Researcher: The binder, a nanobody, covers a surface of the E9imm peptide where helices and loops present acidic and aromatic side chains.

The target is MVDAAGVGRSEAVVLVQRIMDADYAAGSEADGWLDTLEGTLGCPSGYLSDLIFWPADGELSADEVVEKALAYRPVAL

The starting nanobody, numbered sequentially, is QVQLVESGGGLVQAGASLRLSCAASGSIDSDAYIIMGWYRQAPGKQRELVAAIGSGRGRTNYADSVKGRFTISRDRAKNMVYLQMNSLKPEDTAVYYCNFRAFLGGEVYDSWGQGTQVTVSS

Predicted structure:
């Protein structure tokens, strides 16, 4: 279920998949989706793009990317 | 096709700085999501990511080994990307390659430069 704050988990997976597939007519759409996802999933700027474009452990599914973003925990000082 | 021309490599002493430049030219759809960056390859090693920067907000990624020493930046108007390399170490010695990736309309385009040598002597 999508709450009033915008993007739910399943919608986040769809957006990640579209970014992975280059499924847009303008790159500004992908940039805006990355902004939305970062805000909704609570991960720092660049975290999602690293998982999508430079995966350390090999290619991830869109679902795995969203799962990792939701599990993000900042490193304690 | 996108052509990439690197410049700025050379031989320097440890602790010095260099700035690499990469110019992209050719047929680029201005609506694409574009990632430009630098990879490097030392003899006998695999090519590794050094730094990359995306279009839009300019999201960056850096290899752990260069964080705090290298800075990637972009001049959108000129289709240029730069790598400022400070506090250079002998282990930074490698051929540095510019990379261009574009994403649009269900397609991904990937192009590489010919490379520029960076040699850091102790």
């Amino acid at each position: 279920m999508v709450d009033a704050a915008g993007v739910g988990r399943s919608e986040a997976v769809v957006l990640v998949q579209r970014i992975m597939d280059a499924d847009y007519a303008a790159g500004s759409e992908a940039d805006g989706w990355l902004d939305t996802l970062e805000g909704t999933l609570g991960c720092p700027s660049g975290y999602l793009s690293d998982l999508i474009f430079w995966p350390a452990d090999g290619e991830l599914s869109a679902d795995e990317v969203v799962e990792k973003a939701l599990a993000y925990r900042p490193v304690a000082l | 096709q996108v052509q990439l021309v690197e410049s700025g490599g050379g031989l320097v002493q440890a602790g010095a700085s260099l700035r690499l430049s990469c110019a992209a030219s050719g047929s680029i759809d201005s609506d694409a999501y574009i990632i430009m960056g630098w990879y490097r390859q030392a003899p006998g090693k695999q090519r590794e990511l050094v730094a990359a920067i995306g279009s839009g907000r300019g999201r960056t990624n850096y290899a752990d080994s260069v964080k705090g020493r290298f800075t990637i930046s972009r001049d959108r108007a000129k289709n240029m990307v730069y790598l400022q390399m400070n506090s250079l170490k002998p282990e930074d010695t490698a051929v540095y390659y510019c990379n261009f990736r574009a994403f649009l309309g269900g397609e991904v385009y990937d192009s590489w430069g010919q490379g520029t040598q960076v040699t850091v002597s102790s």

Modeller: All structures and effects of changes here are inferred from computer predictions, not measured. Each variant is compared with its parent, the best design so far.

Researcher: Is the variant with tyrosine in place of Arg59 predicted to bind more strongly?

Modeller: No, it appears to bind more weakly, with no reliable pose. This CDR2 arginine forms salt bridges with target Asp31, Asp35 and Glu38. Neutral tyrosine cannot, which probably matters in this parent.

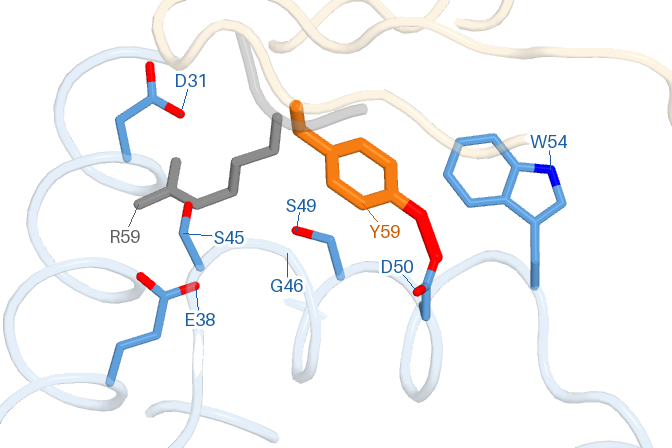
Tyrosine in place of Arg59 near target Asp31 and Glu38, with the old side chain gray, the new orange and target residues blue. In every panel, a dashed line is a polar contact in that particular model; the description keeps to bonds found in a majority of the models.

Researcher: Could glutamate in place of Ile35, tyrosine in place of Phe103 and alanine in place of Gly106 tighten the hold?

Modeller: No, the predicted hold is looser and the pose uncertain. Ile35 in CDR1 and Phe103 in CDR3 both lie against target Phe53. Charge may suit that greasy patch poorly, though no change is tested alone.

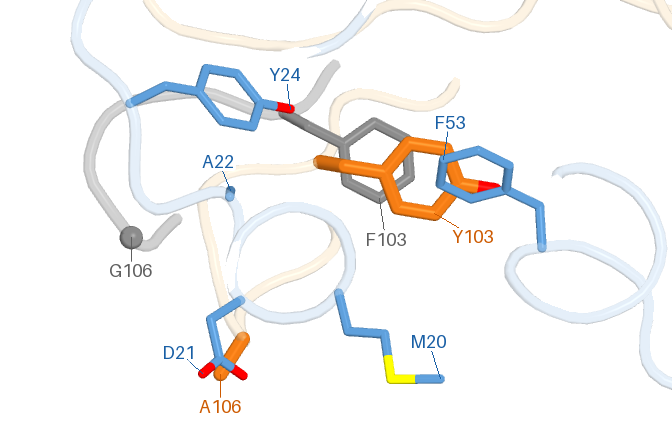
Tyrosine in place of Phe103 and alanine in place of Gly106, overlaid on the parent's pose near target Ala22 and Phe53.

Researcher: Do glutamine in place of Ala32, tyrosine in place of Arg57 and asparagine in place of Gly106 weaken or strengthen binding?

Modeller: They weaken predicted binding, leaving no dependable pose. Ala32 only grazes the target, but CDR2's Arg57 pairs with target Asp35, so losing that charge may contribute.

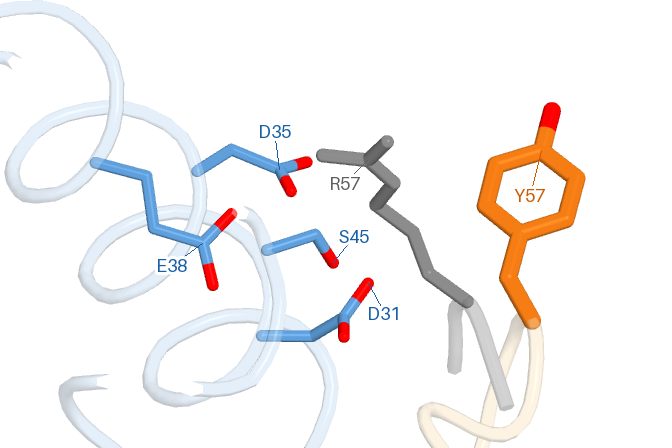
Tyrosine in place of Arg57, overlaid on the parent's pose near target Asp31 and Asp35.

Researcher: Do arginine in place of Ser55, tyrosine in place of Asn61 and asparagine in place of Gly106 give better affinity than the parent's?

Modeller: No, poorer predicted affinity, and an unsettled pose. In CDR2, Ser55 brushes target Asp31 and Asn61 hydrogen-bonds to target Asp50. Larger side chains might crowd these sites.

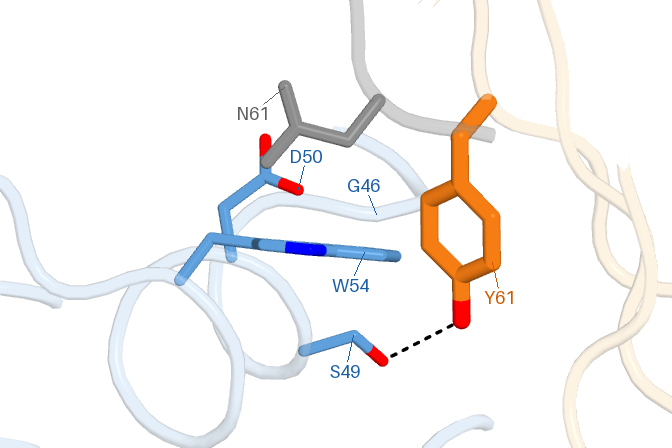
Tyrosine in place of Asn61 near target Asp50 and Trp54.

Researcher: Do tyrosine in place of Ala32, methionine in place of Tyr33 and arginine in place of Ser55 bring a gain in affinity?

Modeller: No, they reduce predicted affinity, and placement is unreliable. CDR1's Tyr33 nestles among target Tyr24, Gly27, Ala30, Asp31, Leu34 and Phe53. Flexible methionine may fill that pocket less well than a ring.

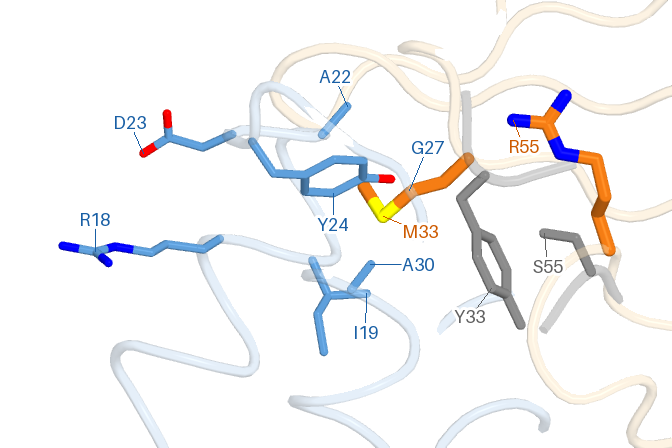
Methionine in place of Tyr33 and arginine in place of Ser55, overlaid on the parent's pose with target Tyr24 and Ala30.

Researcher: How is binding affected by valine in place of Ile35, tyrosine in place of Arg59 and glutamate in place of Asp110?

Modeller: Negatively, in the prediction, with no trustworthy pose. The arginine change already hurts this parent alone, and valine offers less surface to target Phe53 and Trp54. CDR3's Asp110 has no steady contact to lose.

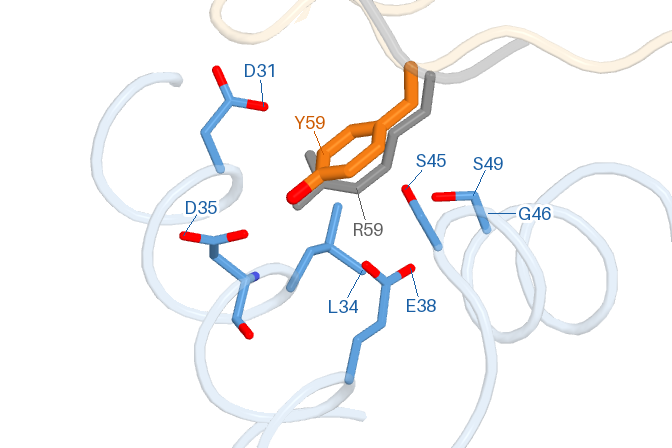
Tyrosine in place of Arg59 near target Asp31, Asp35 and Glu38.

Researcher: Is a variant with tyrosine in place of Gly56, tryptophan in place of Leu104 and tyrosine in place of Gly106 predicted to bind more strongly?

Modeller: No, it appears weaker and does not dock convincingly. In the parent's CDR3, Leu104 rests on the target's Tyr24–Ala26 loop and Gly106 hydrogen-bonds to Ala22's backbone. The added rings may be too bulky together.

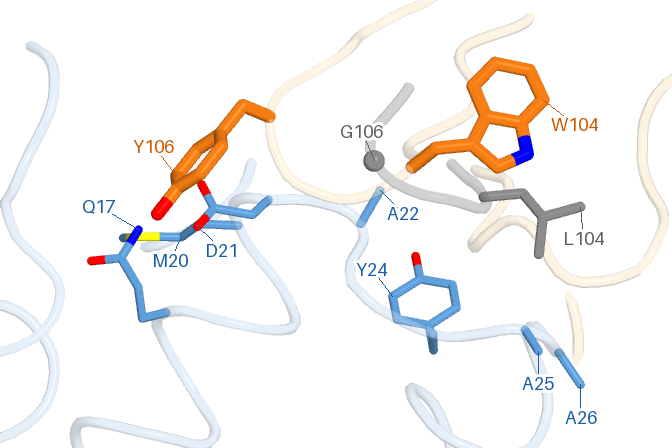
Tryptophan in place of Leu104 and tyrosine in place of Gly106, overlaid on the parent's pose near target Ala22 and Tyr24.

Researcher: Could histidine in place of Tyr33, arginine in place of Gly56 and methionine in place of Glu107 tighten the hold?

Modeller: No, a looser hold is predicted, without a clear pose. Gly56 in CDR2 and Glu107 in CDR3 hardly meet the target, so I suspect the smaller, polar histidine in the pocket.

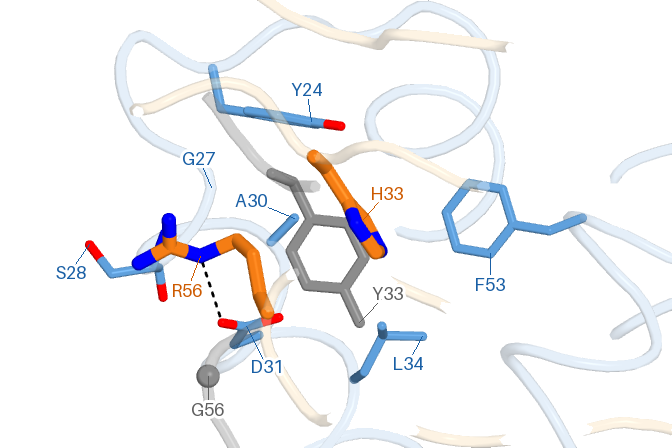
Histidine in place of Tyr33 and arginine in place of Gly56 near target Tyr24 and Asp31.

Researcher: Do phenylalanine in place of Tyr33, asparagine in place of Gly105 and threonine in place of Val108 weaken or strengthen binding?

Modeller: They greatly strengthen predicted binding, and this becomes the parent. Phe33 keeps the same pocket contacts. In CDR3, Asn105 retains the backbone hydrogen bonds to target Ala22 and Tyr24, and Thr108 now grazes Ala22. Shedding a hydroxyl may suit the largely nonpolar pocket, but such similar contacts hardly explain the gain.

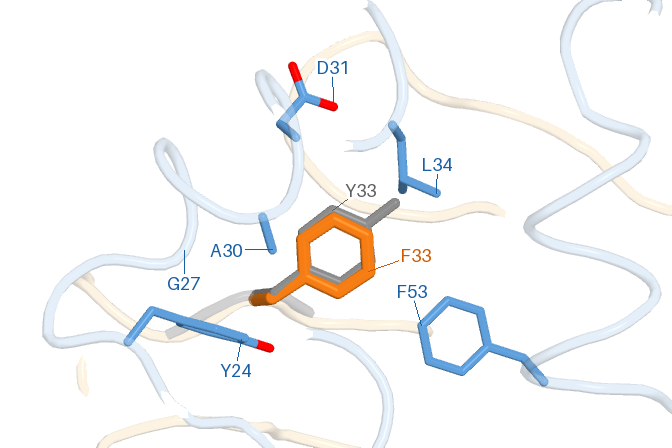
Phenylalanine in place of Tyr33 among target Tyr24, Ala30, Leu34 and Phe53.

Researcher: Do tyrosine in place of Phe33, tyrosine in place of Leu104 and glycine in place of Asn105 give better affinity than the parent's?

Modeller: No, far poorer predicted affinity, with no secure pose. This reverses two of the previous changes and enlarges the side chain against the target's loop. Their effects cannot be separated.

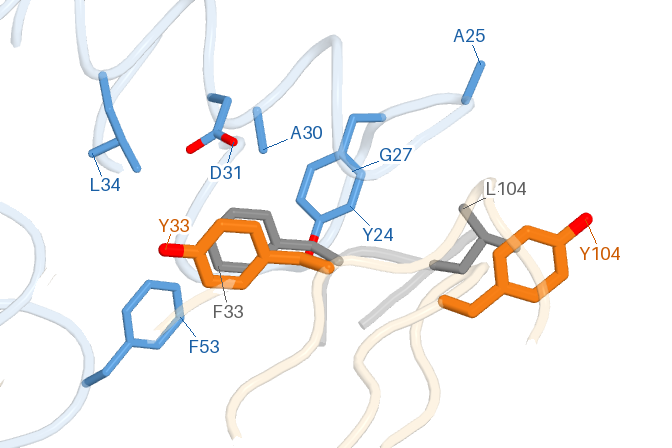
Tyrosine in place of both Phe33 and Leu104 near target Tyr24, Ala25 and Phe53.

Researcher: Is asparagine in place of Phe33 a gain-of-affinity change?

Modeller: No, predicted affinity falls sharply and the pose becomes unreliable. This lone change suggests that a small polar amide cannot replace the ring between target Tyr24, Leu34 and Phe53.

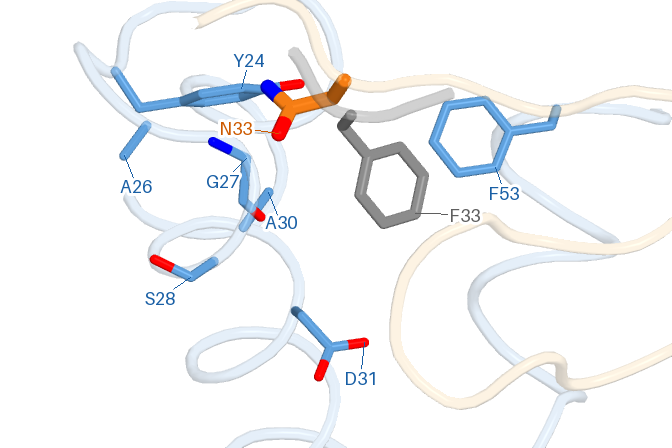
Asparagine in place of Phe33, overlaid on the parent's pose near target Tyr24 and Phe53.

Researcher: How is binding affected by tyrosine in place of each of the binder's Asp31, Phe33 and Arg59?

Modeller: Very negatively, the prediction says, with no credible pose. The binder's Asp31, in CDR1, hydrogen-bonds through its backbone to target Gly27. Bulk there, the restored pocket hydroxyl and the lost salt bridges could each contribute.

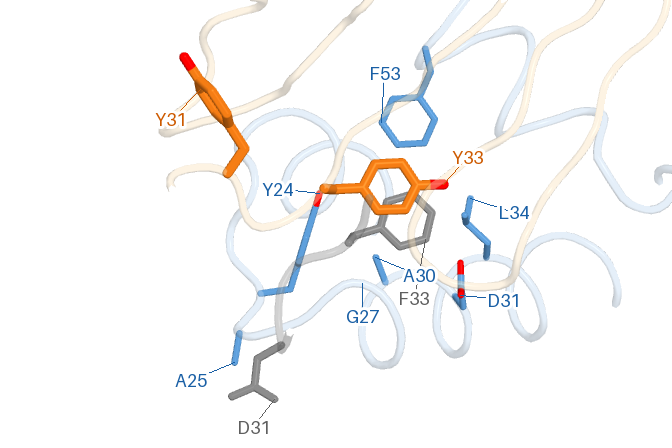
Tyrosine in place of both binder Asp31 and Phe33 near target Gly27 and Tyr24.

Researcher: Is the variant with glycine in place of Ser55 predicted to bind more strongly?

Modeller: Yes, it appears stronger and becomes the parent. Position 55 still only skims target Asp31, but the backbone hydrogen bond to that aspartate moves from binder Arg57 to Gly56, and Arg57 stops packing against target Asp35. Glycine's flexibility may let CDR2 settle better.

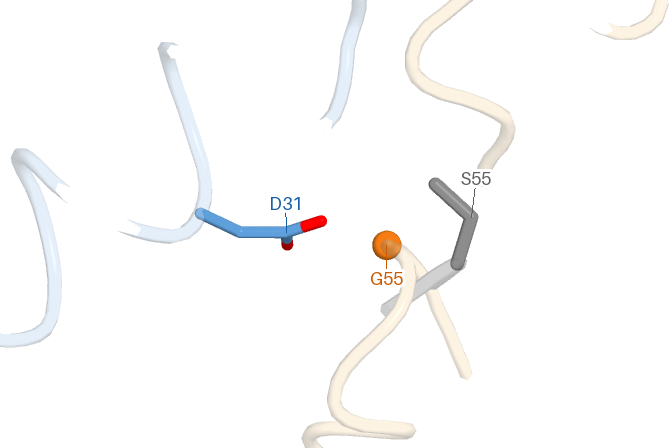
Glycine in place of Ser55 beside target Asp31.

Researcher: Could serine in place of Gly55, arginine in place of Gly106 and valine in place of Thr108 tighten the hold?

Modeller: No, the predicted hold is looser. Arg106 gains a salt bridge to target Asp23, but CDR2 reverts to its earlier hydrogen bonding and Val108 loses touch with target Ala22. The reversions may outweigh the new bridge.

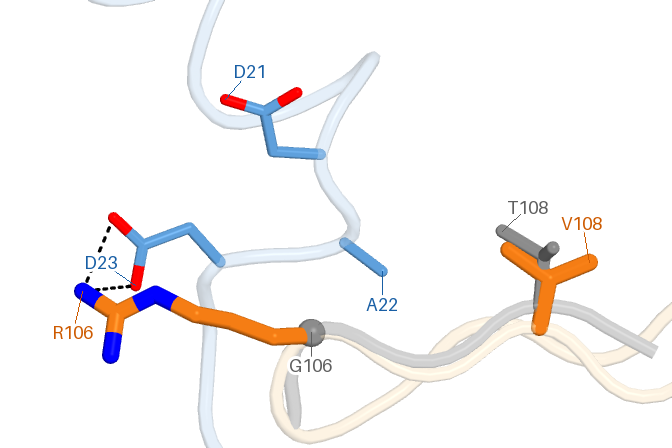
Arginine in place of Gly106 and valine in place of Thr108 near target Ala22 and Asp23.

Researcher: Does tryptophan in place of Arg101 weaken or strengthen binding?

Modeller: It greatly weakens predicted binding, leaving the pose in doubt. This CDR3 arginine lies against target Phe53 and hydrogen-bonds to its backbone. A rigid, bulky ring probably cannot do both.

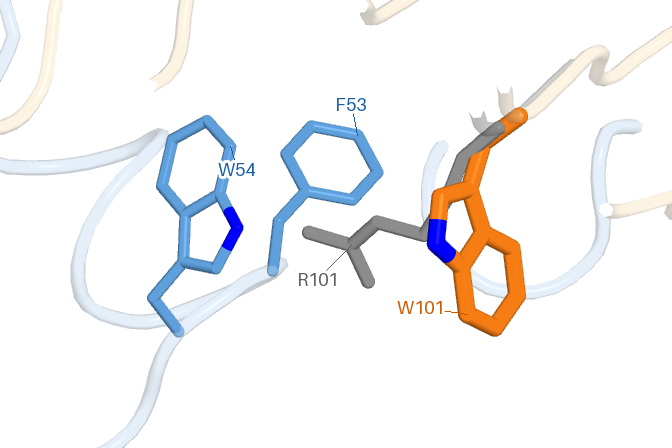
Tryptophan in place of Arg101 near target Phe53 and Trp54.

Researcher: Does phenylalanine in place of Asn61 give better affinity than the parent's?

Modeller: No, about equal predicted affinity, so Asn61 stays. The ring keeps contact with target Trp54, but hydrogen bonds from position 61 to target Asp50 and from framework Tyr39 to Trp54 disappear. Aromatic packing may compensate.

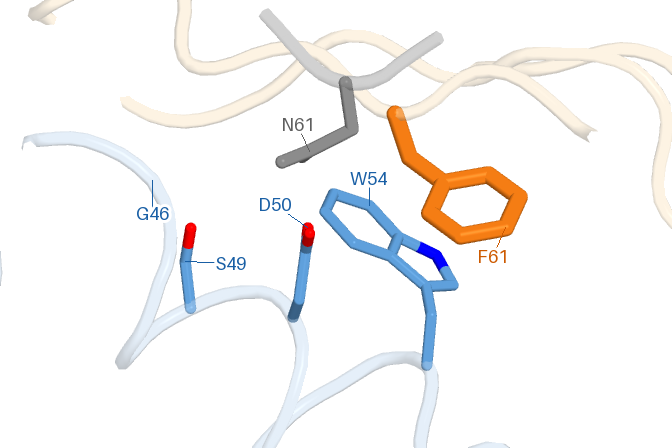
Phenylalanine in place of Asn61 near target Asp50 and Trp54.

Researcher: Do serine in place of Asn61, isoleucine in place of Phe103 and aspartate in place of Leu104 bring a gain in affinity?

Modeller: No, they sharply reduce predicted affinity, and no convincing pose emerges. Phe103 covers target Ala22 and Phe53, and Leu104 the neighbouring loop. Removing a ring and adding negative charge near an acidic surface are plausible causes.

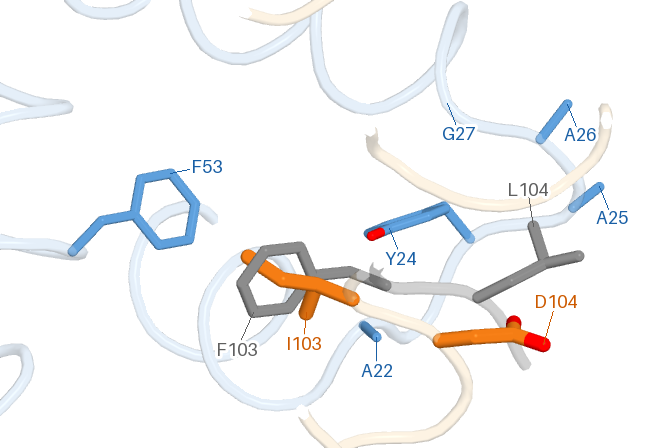
Isoleucine in place of Phe103 and aspartate in place of Leu104, with target Ala22, Tyr24 and Phe53.

Researcher: How is binding affected by glutamate in place of Gly56, tyrosine in place of Arg59 and arginine in place of Gly106?

Modeller: Positively, in the prediction, and all three are kept. Arg106 adds the salt bridge to target Asp23. Tyr59 trades its bridges for packing on target Leu34 and Ser49, while Arg57 pairs with Asp35 and Glu38 and regains its backbone bond to Asp31, perhaps making tyrosine tolerable here. Glu56 keeps its own backbone bond to target Asp31 despite their like charges, and Tyr39 loses its bond to target Trp54. No single change can take the credit.

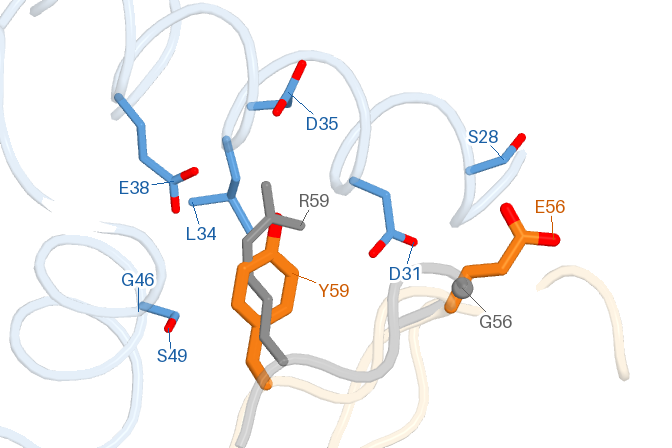
Glutamate in place of Gly56 and tyrosine in place of Arg59 near target Asp31, Leu34 and Ser49.

Researcher: Which design is best overall?

Modeller: This last one, with a confident modelled interface and far stronger predicted binding than the start. It carries Phe33, Gly55, Glu56, Tyr59, Asn105, Arg106 and Thr108.

Its sequence is QVQLVESGGGLVQAGASLRLSCAASGSIDSDAFIIMGWYRQAPGKQRELVAAIGGERGYTNYADSVKGRFTISRDRAKNMVYLQMNSLKPEDTAVYYCNFRAFLNRETYDSWGQGTQVTVSS

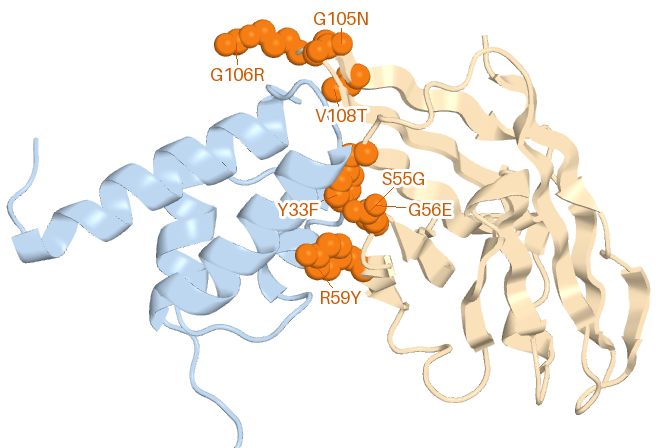
The final complex, with the target pale blue, the binder pale orange and changed side chains as orange spheres.

Researcher: What does this target want from a binder?

Modeller: The predictions favor phenylalanine at binder position 33, in the pocket by target Tyr24, Leu34 and Phe53. Ile35, Arg101 and Phe103 cover target Phe53, while framework Leu49 and CDR2's Ala52 meet Trp54. CDR3 lines the target's Ala22–Ala26 loop through Leu104 and backbone hydrogen bonds from positions 105 and 106. Arginines at 57 and 106 complement the target's acids, glycine suits 55, and 61 accepts asparagine or phenylalanine.

The predictions argue against a small polar residue at 33, tryptophan at 101, and removing Arg59 without accompanying changes. Negative charge at 35 or 104 also looks risky, though it appears only in combinations.